Researcher: The target is UPF0235 protein MICA_1917 from Micavibrio aeruginosavorus: MARNNDLNGAVLHIRLSPGASSDGFRGWMTDEQGRDVLKISVTAIAENGKANEALIKLLSKTLKHPKTAIEIRSGHTDRNKVLYFDGLAADTLASRLPR

The starting binder is a 126-residue nanobody: QVQLQESGGGLVMTGGSLRLSCAVSGRTLSVFALAWFRQAPGKEREFVSGMLWNGGSTYSADSVKDRFTISRDKTKNTVYLQMNSLKPEDTAVYYCAARVNVSSRINEDAKGYDYWGQGTQVTVSS

How does it sit?

Modeller: The structures are computer models, and the binding effects are predictions drawn from them, not measurements. Numbering runs sequentially along each chain.

In the binder's CDR3, V102 pairs its backbone with target strand residue V11 and rests against target L12, A90, L93 and A94. Binder N101 and S103 hydrogen-bond to target H13 and D36 respectively, and binder S104 meets target W28. In CDR1, R27 and L29 lie against target N8, while F32 covers the target helix at A90, D91 and A94. CDR2's N54 also reaches target D91.

Researcher: The first step is L29S, N101R and V102P, changing residues that contact target N8, H13 and V11. Should it bind worse than its parent, the best design so far?

Modeller: Yes, far worse by prediction, with no reliable pose. Proline lacks a backbone NH and may break the pairing with target V11, though the other mutations could contribute.

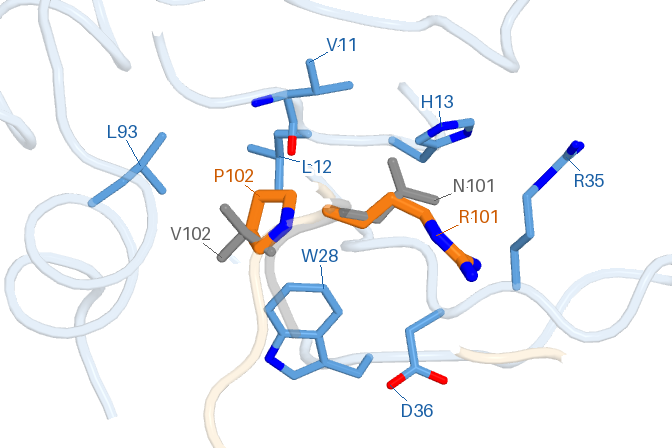
V102P and N101R overlaid on the parent's pose near target V11 and H13, with old side chains gray, new ones orange and target residues blue. The close-ups each come from a single predicted structure, whose polar contacts are dashed; only those that persist from model to model count as bonds in the text.

Researcher: Are F32L, V100W and S104Y likely to make it stickier? Binder F32 covers the helix, V100 grazes target V11, and S104 meets target W28.

Modeller: No, it is predicted to be much less sticky, and its placement is uncertain. The larger CDR3 side chains may fit poorly, or leucine may cover the helix less well.

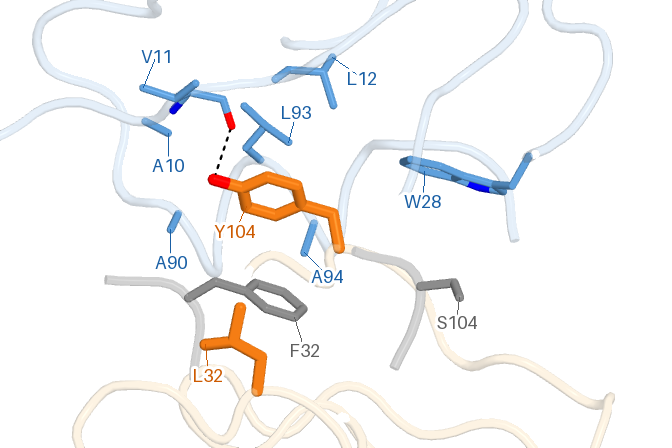
S104Y and F32L near target W28, A90 and A94.

Researcher: I only have budget for improvements. Does V100L with S103P and S104P qualify? The old residues graze target V11, bond to target D36 and touch target W28, respectively.

Modeller: It doesn't; computed binding drops sharply, leaving no dependable pose. Consecutive prolines probably distort the loop, and the hydroxyl facing target D36 is gone.

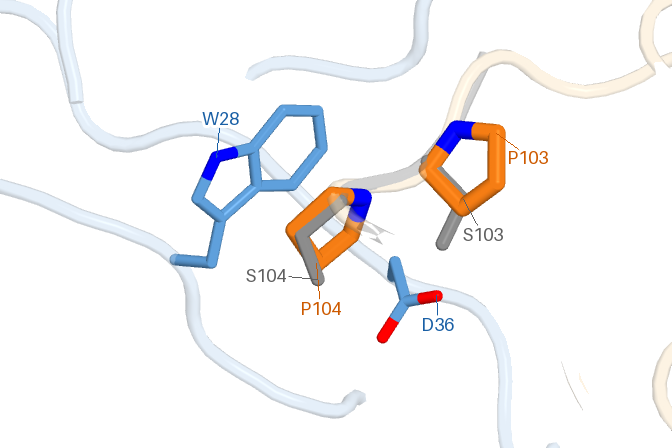
S103P and S104P beside target W28 and D36.

Researcher: Should F32L, V102P and N107M bind worse than the parent? Binder F32 and V102 share the target helix, while binder N107 has no stable contact.

Modeller: Yes, far worse in the prediction. The contacts are unresolved, but disrupted backbone pairing is again a suspect.

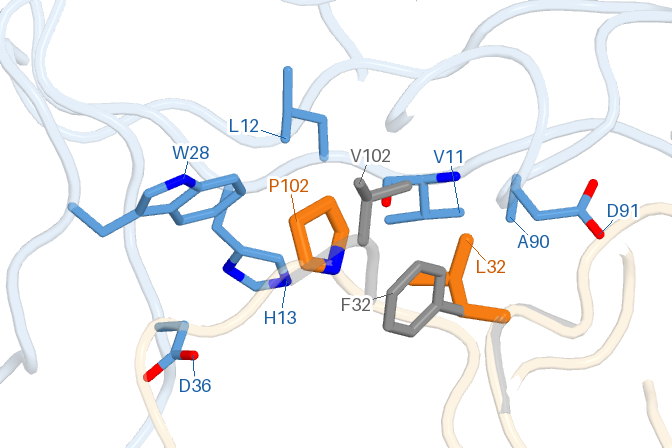
V102P and F32L overlaid on the parent's pose near target V11, L12 and A90.

Researcher: Would T28Q with L29H be stickier? Binder T28 brushes target N8. Binder L29 lies against target N8, G87 and A89, with backbone bonds to target N8 and A90.

Modeller: No, it is expected to be less sticky, with no clear pose. Polar histidine may replace leucine's packing poorly.

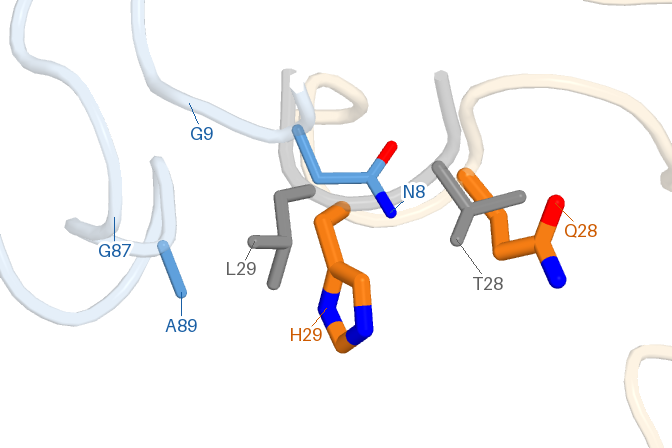
L29H and T28Q near target N8, G87 and A89.

Researcher: Does L29S with F32L qualify as an improvement? Both original residues contact the target around A90.

Modeller: It doesn't; predicted binding goes down. The pose is uncertain, but shrinking both side chains plausibly costs hydrophobic contact.

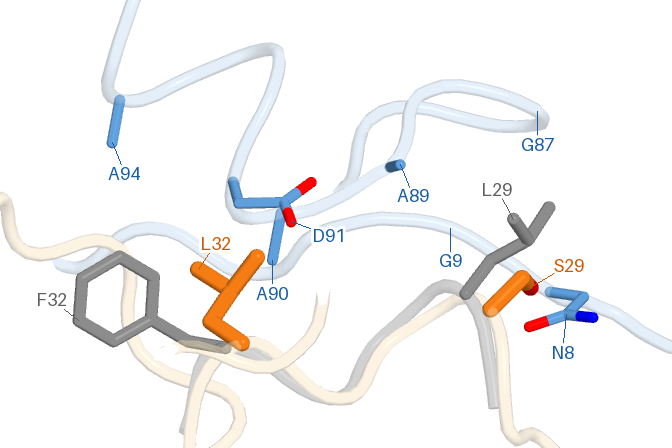
L29S and F32L overlaid on the parent's pose near target N8, A89 and A90.

Researcher: Should S30Q with S104K bind worse? Binder S30 skims target N8, G9, A10 and A90, and binder S104 touches target W28.

Modeller: No, it is predicted to bind better, and becomes the parent. Binder Q30 skims the same residues, while K104 keeps the contact with target W28 and adds a backbone hydrogen bond to target D36. Binder F32 loses target D91. The added bond may steady CDR3, but neither mutation can be credited separately.

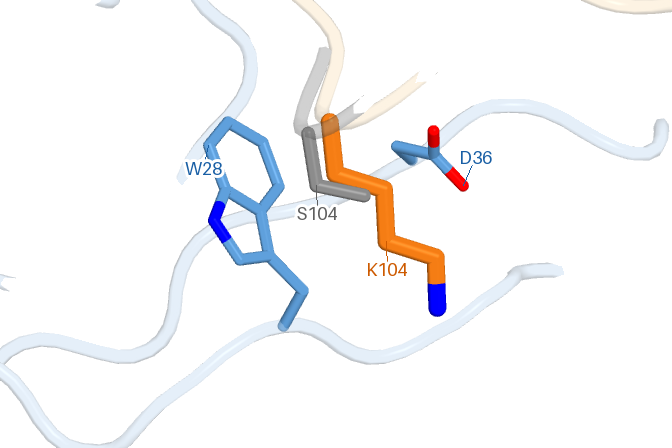
S104K beside target W28 and D36.

Researcher: Is Q30S with V102P likely to be stickier? That reverts a light contact near target G9 and replaces the valine paired with target V11.

Modeller: No, the prediction is much less sticky, without a trustworthy pose. Serine is tolerated in the starting design, so proline is the likelier cause.

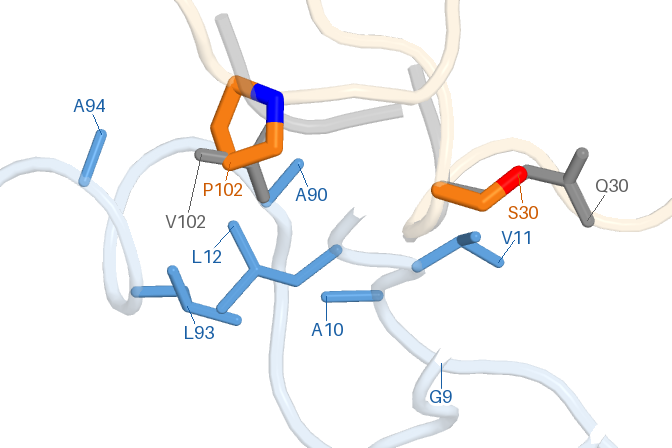
V102P and Q30S near target G9, V11 and L93.

Researcher: Do N54P, V102T and R105F earn a place in the budget? In this parent, binder N54 hydrogen-bonds to target D91, V102 pairs with target V11, and R105 forms a salt bridge with target D36.

Modeller: They don't; modelled binding falls steeply, and no pose is convincing. Threonine brings a hydroxyl to a hydrophobic patch, while the other mutations remove an amide and a positive charge. Any of these could hurt.

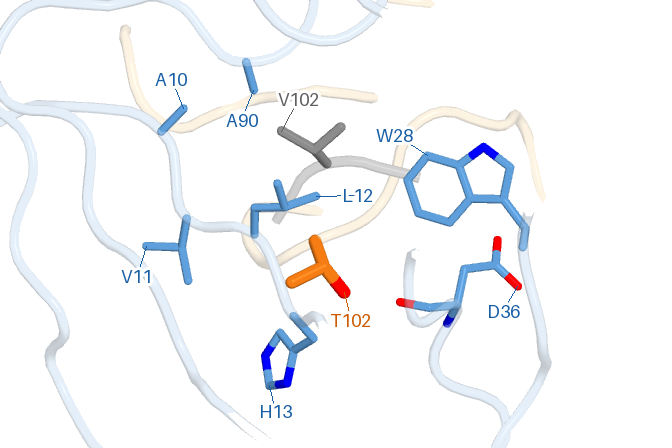
V102T overlaid on the parent's pose near target V11, L12 and A90.

Researcher: Should F32L with N101T bind worse? Binder F32 now rests on target A90 and A94, and binder N101 on target V11 and H13.

Modeller: Yes, it is predicted to be worse. The pose shifts, with binder L32 touching target A90 and D91, and T101 keeping only target H13. Binder R27 and L29 lose target N8. These losses seem to outweigh new contacts from binder S103 to target W28 and binder K104 to target L97.

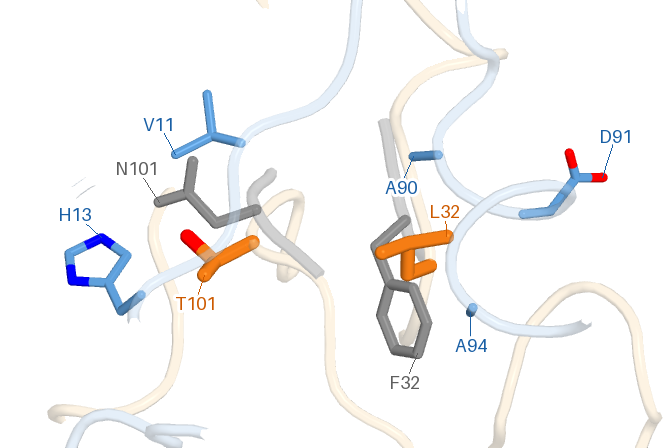
N101T and F32L near target V11, H13, A90 and D91.

Researcher: Would F32L, V102P and K104S make it stickier? Those positions contact the target's helix, its V11, and its W28 and D36, respectively.

Modeller: No, it is expected to be far less sticky. Its placement is unclear, and proline may again upset the strand pairing.

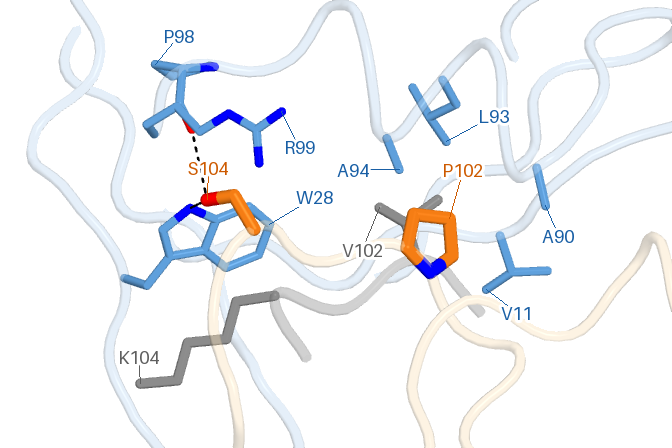
V102P and K104S near target V11, W28 and A94.

Researcher: Does R27D with F32L and S103G qualify? Binder R27 hydrogen-bonds to the target backbone at N4 and L7, F32 covers the helix, and S103 bonds to target D36.

Modeller: It doesn't; predicted binding is far lower, with no settled pose. Aspartate cannot reproduce arginine's reach or hydrogen-bond donation, which may be part of the cost.

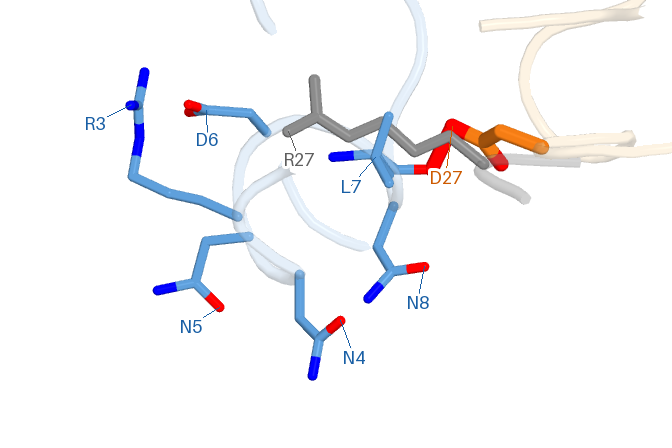
R27D near target N4, D6 and L7.

Researcher: Should just F32L and S103G, at the same helix and target D36 contacts, bind worse than the parent?

Modeller: Yes, far worse by prediction, even with binder R27 intact, and the pose is unresolved. F32L costs less when paired with N101T, which suggests that losing the serine hydroxyl or loosening the loop matters.

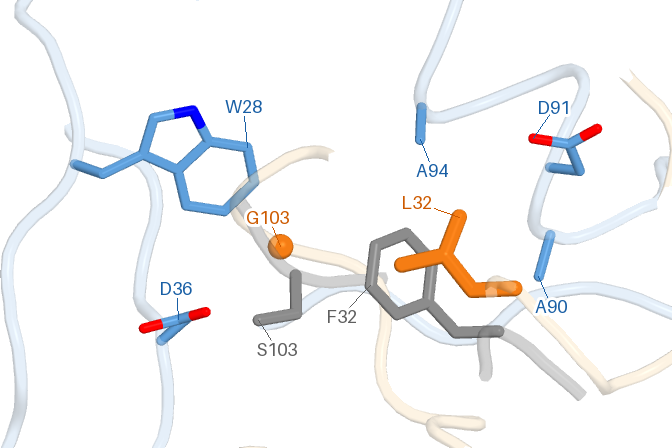
F32L and S103G near target D36, A90 and A94.

Researcher: Are V100Y, D109N and D114A likely to make it stickier? None of these binder residues contacts the target steadily in the parent.

Modeller: Yes, it is predicted to be much stickier, and becomes the parent. Binder Y100 lies against target V11, N109 brushes target Q33 and G34, and A114 makes no lasting contact. The pose shifts: binder Q30 meets target G9, and binder N101 bonds to the target backbone at H13 and D36, while binder R27 and L29 release target N8.

Tyrosine packing may help, as may removing two negative charges, but their effects cannot be separated. Tryptophan at this position appears in a losing combination, so a ring alone is no guarantee.

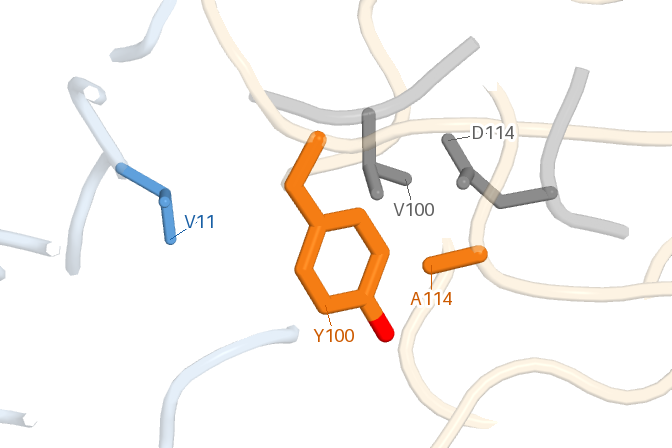
V100Y and D114A, shown with target V11.

Researcher: Does R27Y with G112W merit the budget? Binder R27 now bonds to the backbone of target R3 and touches target D6. Binder G112 grazes target G34 and R35.

Modeller: It doesn't; computed binding drops heavily, with no reliable placement. Losing the positive charge beside target D6 may hurt, and tryptophan may crowd the glycine's site.

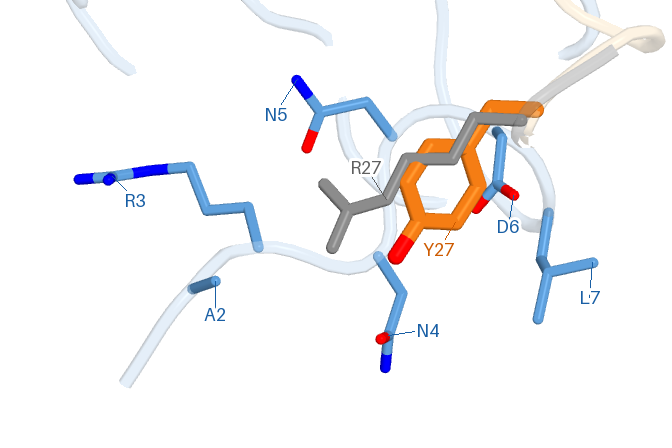
R27Y overlaid on the parent's pose near target R3 and D6.

Researcher: Should R27F with N107P bind worse? Binder R27 has those same contacts, and binder N107 now hydrogen-bonds to the backbone of target G34.

Modeller: Yes, the prediction is far worse, and the contacts are uncertain. Neither new side chain can donate a hydrogen bond, which could explain it.

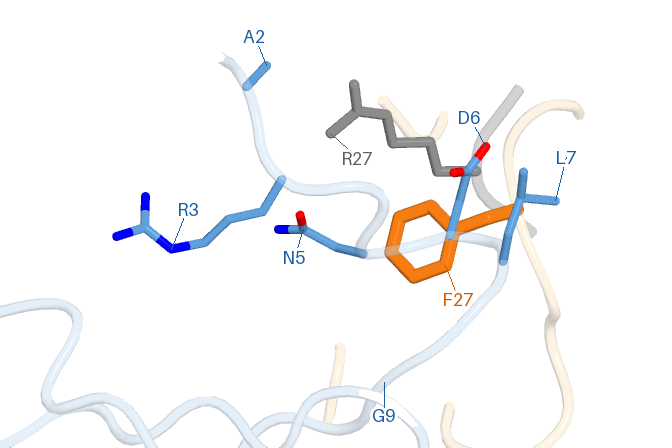
R27F overlaid on the parent's pose near target R3, D6 and L7.

Researcher: Is R105G with N109L likely to be stickier? Binder R105 forms the salt bridge with target D36, and binder N109 skims target Q33 and G34.

Modeller: No, it is modelled as much less sticky, without a clear pose. Losing the salt bridge is a plausible cause, though leucine may contribute.

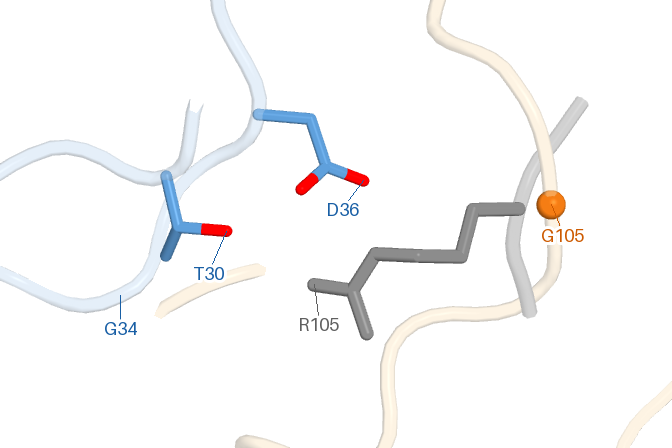
R105G near target T30, G34 and D36.

Researcher: Which design comes out best?

Modeller: The one carrying S30Q, V100Y, S104K, D109N and D114A. It has a confidently modelled interface and is predicted to bind far better than the start: QVQLQESGGGLVMTGGSLRLSCAVSGRTLQVFALAWFRQAPGKEREFVSGMLWNGGSTYSADSVKDRFTISRDKTKNTVYLQMNSLKPEDTAVYYCAARYNVSKRINENAKGYAYWGQGTQVTVSS

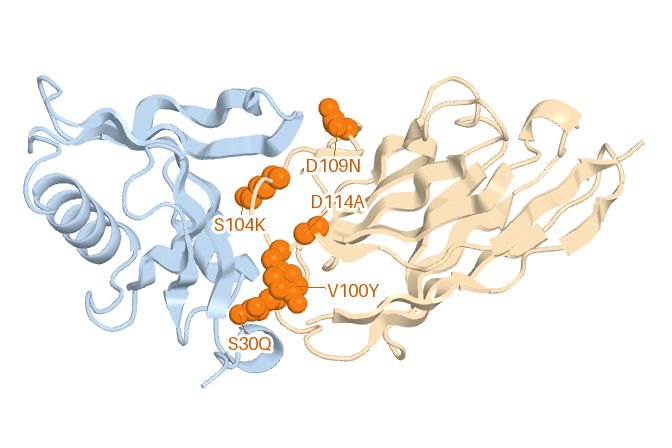
The final complex, with the target pale blue, the binder pale orange and side chains that differ from the start as orange spheres.

Researcher: What does this target want from a binder?

Modeller: The predictions favor a CDR3 laid along the target strand at V11. Binder V102 supplies backbone pairing and hydrophobic contact with target A90 and L93, while binder Y100 sets a ring against target V11. Around target D36, they favor polar binder partners: an amide at 101, a hydroxyl at 103 and a positive charge at 105. Binder N107 bonds to the backbone of target G34, and binder K104 ends up against target A94.

Outside CDR3, they favor binder F32's ring on the target helix, N54's amide at target D91, and long hydrogen-bond donors, R27 and Q30, reaching the target's N-terminal backbone.

They disfavor prolines in the contacting loops, leucine at binder position 32, and stripping the polar groups from binder R27, S103 or R105. Every step combines mutations, so these preferences for individual positions remain inferences.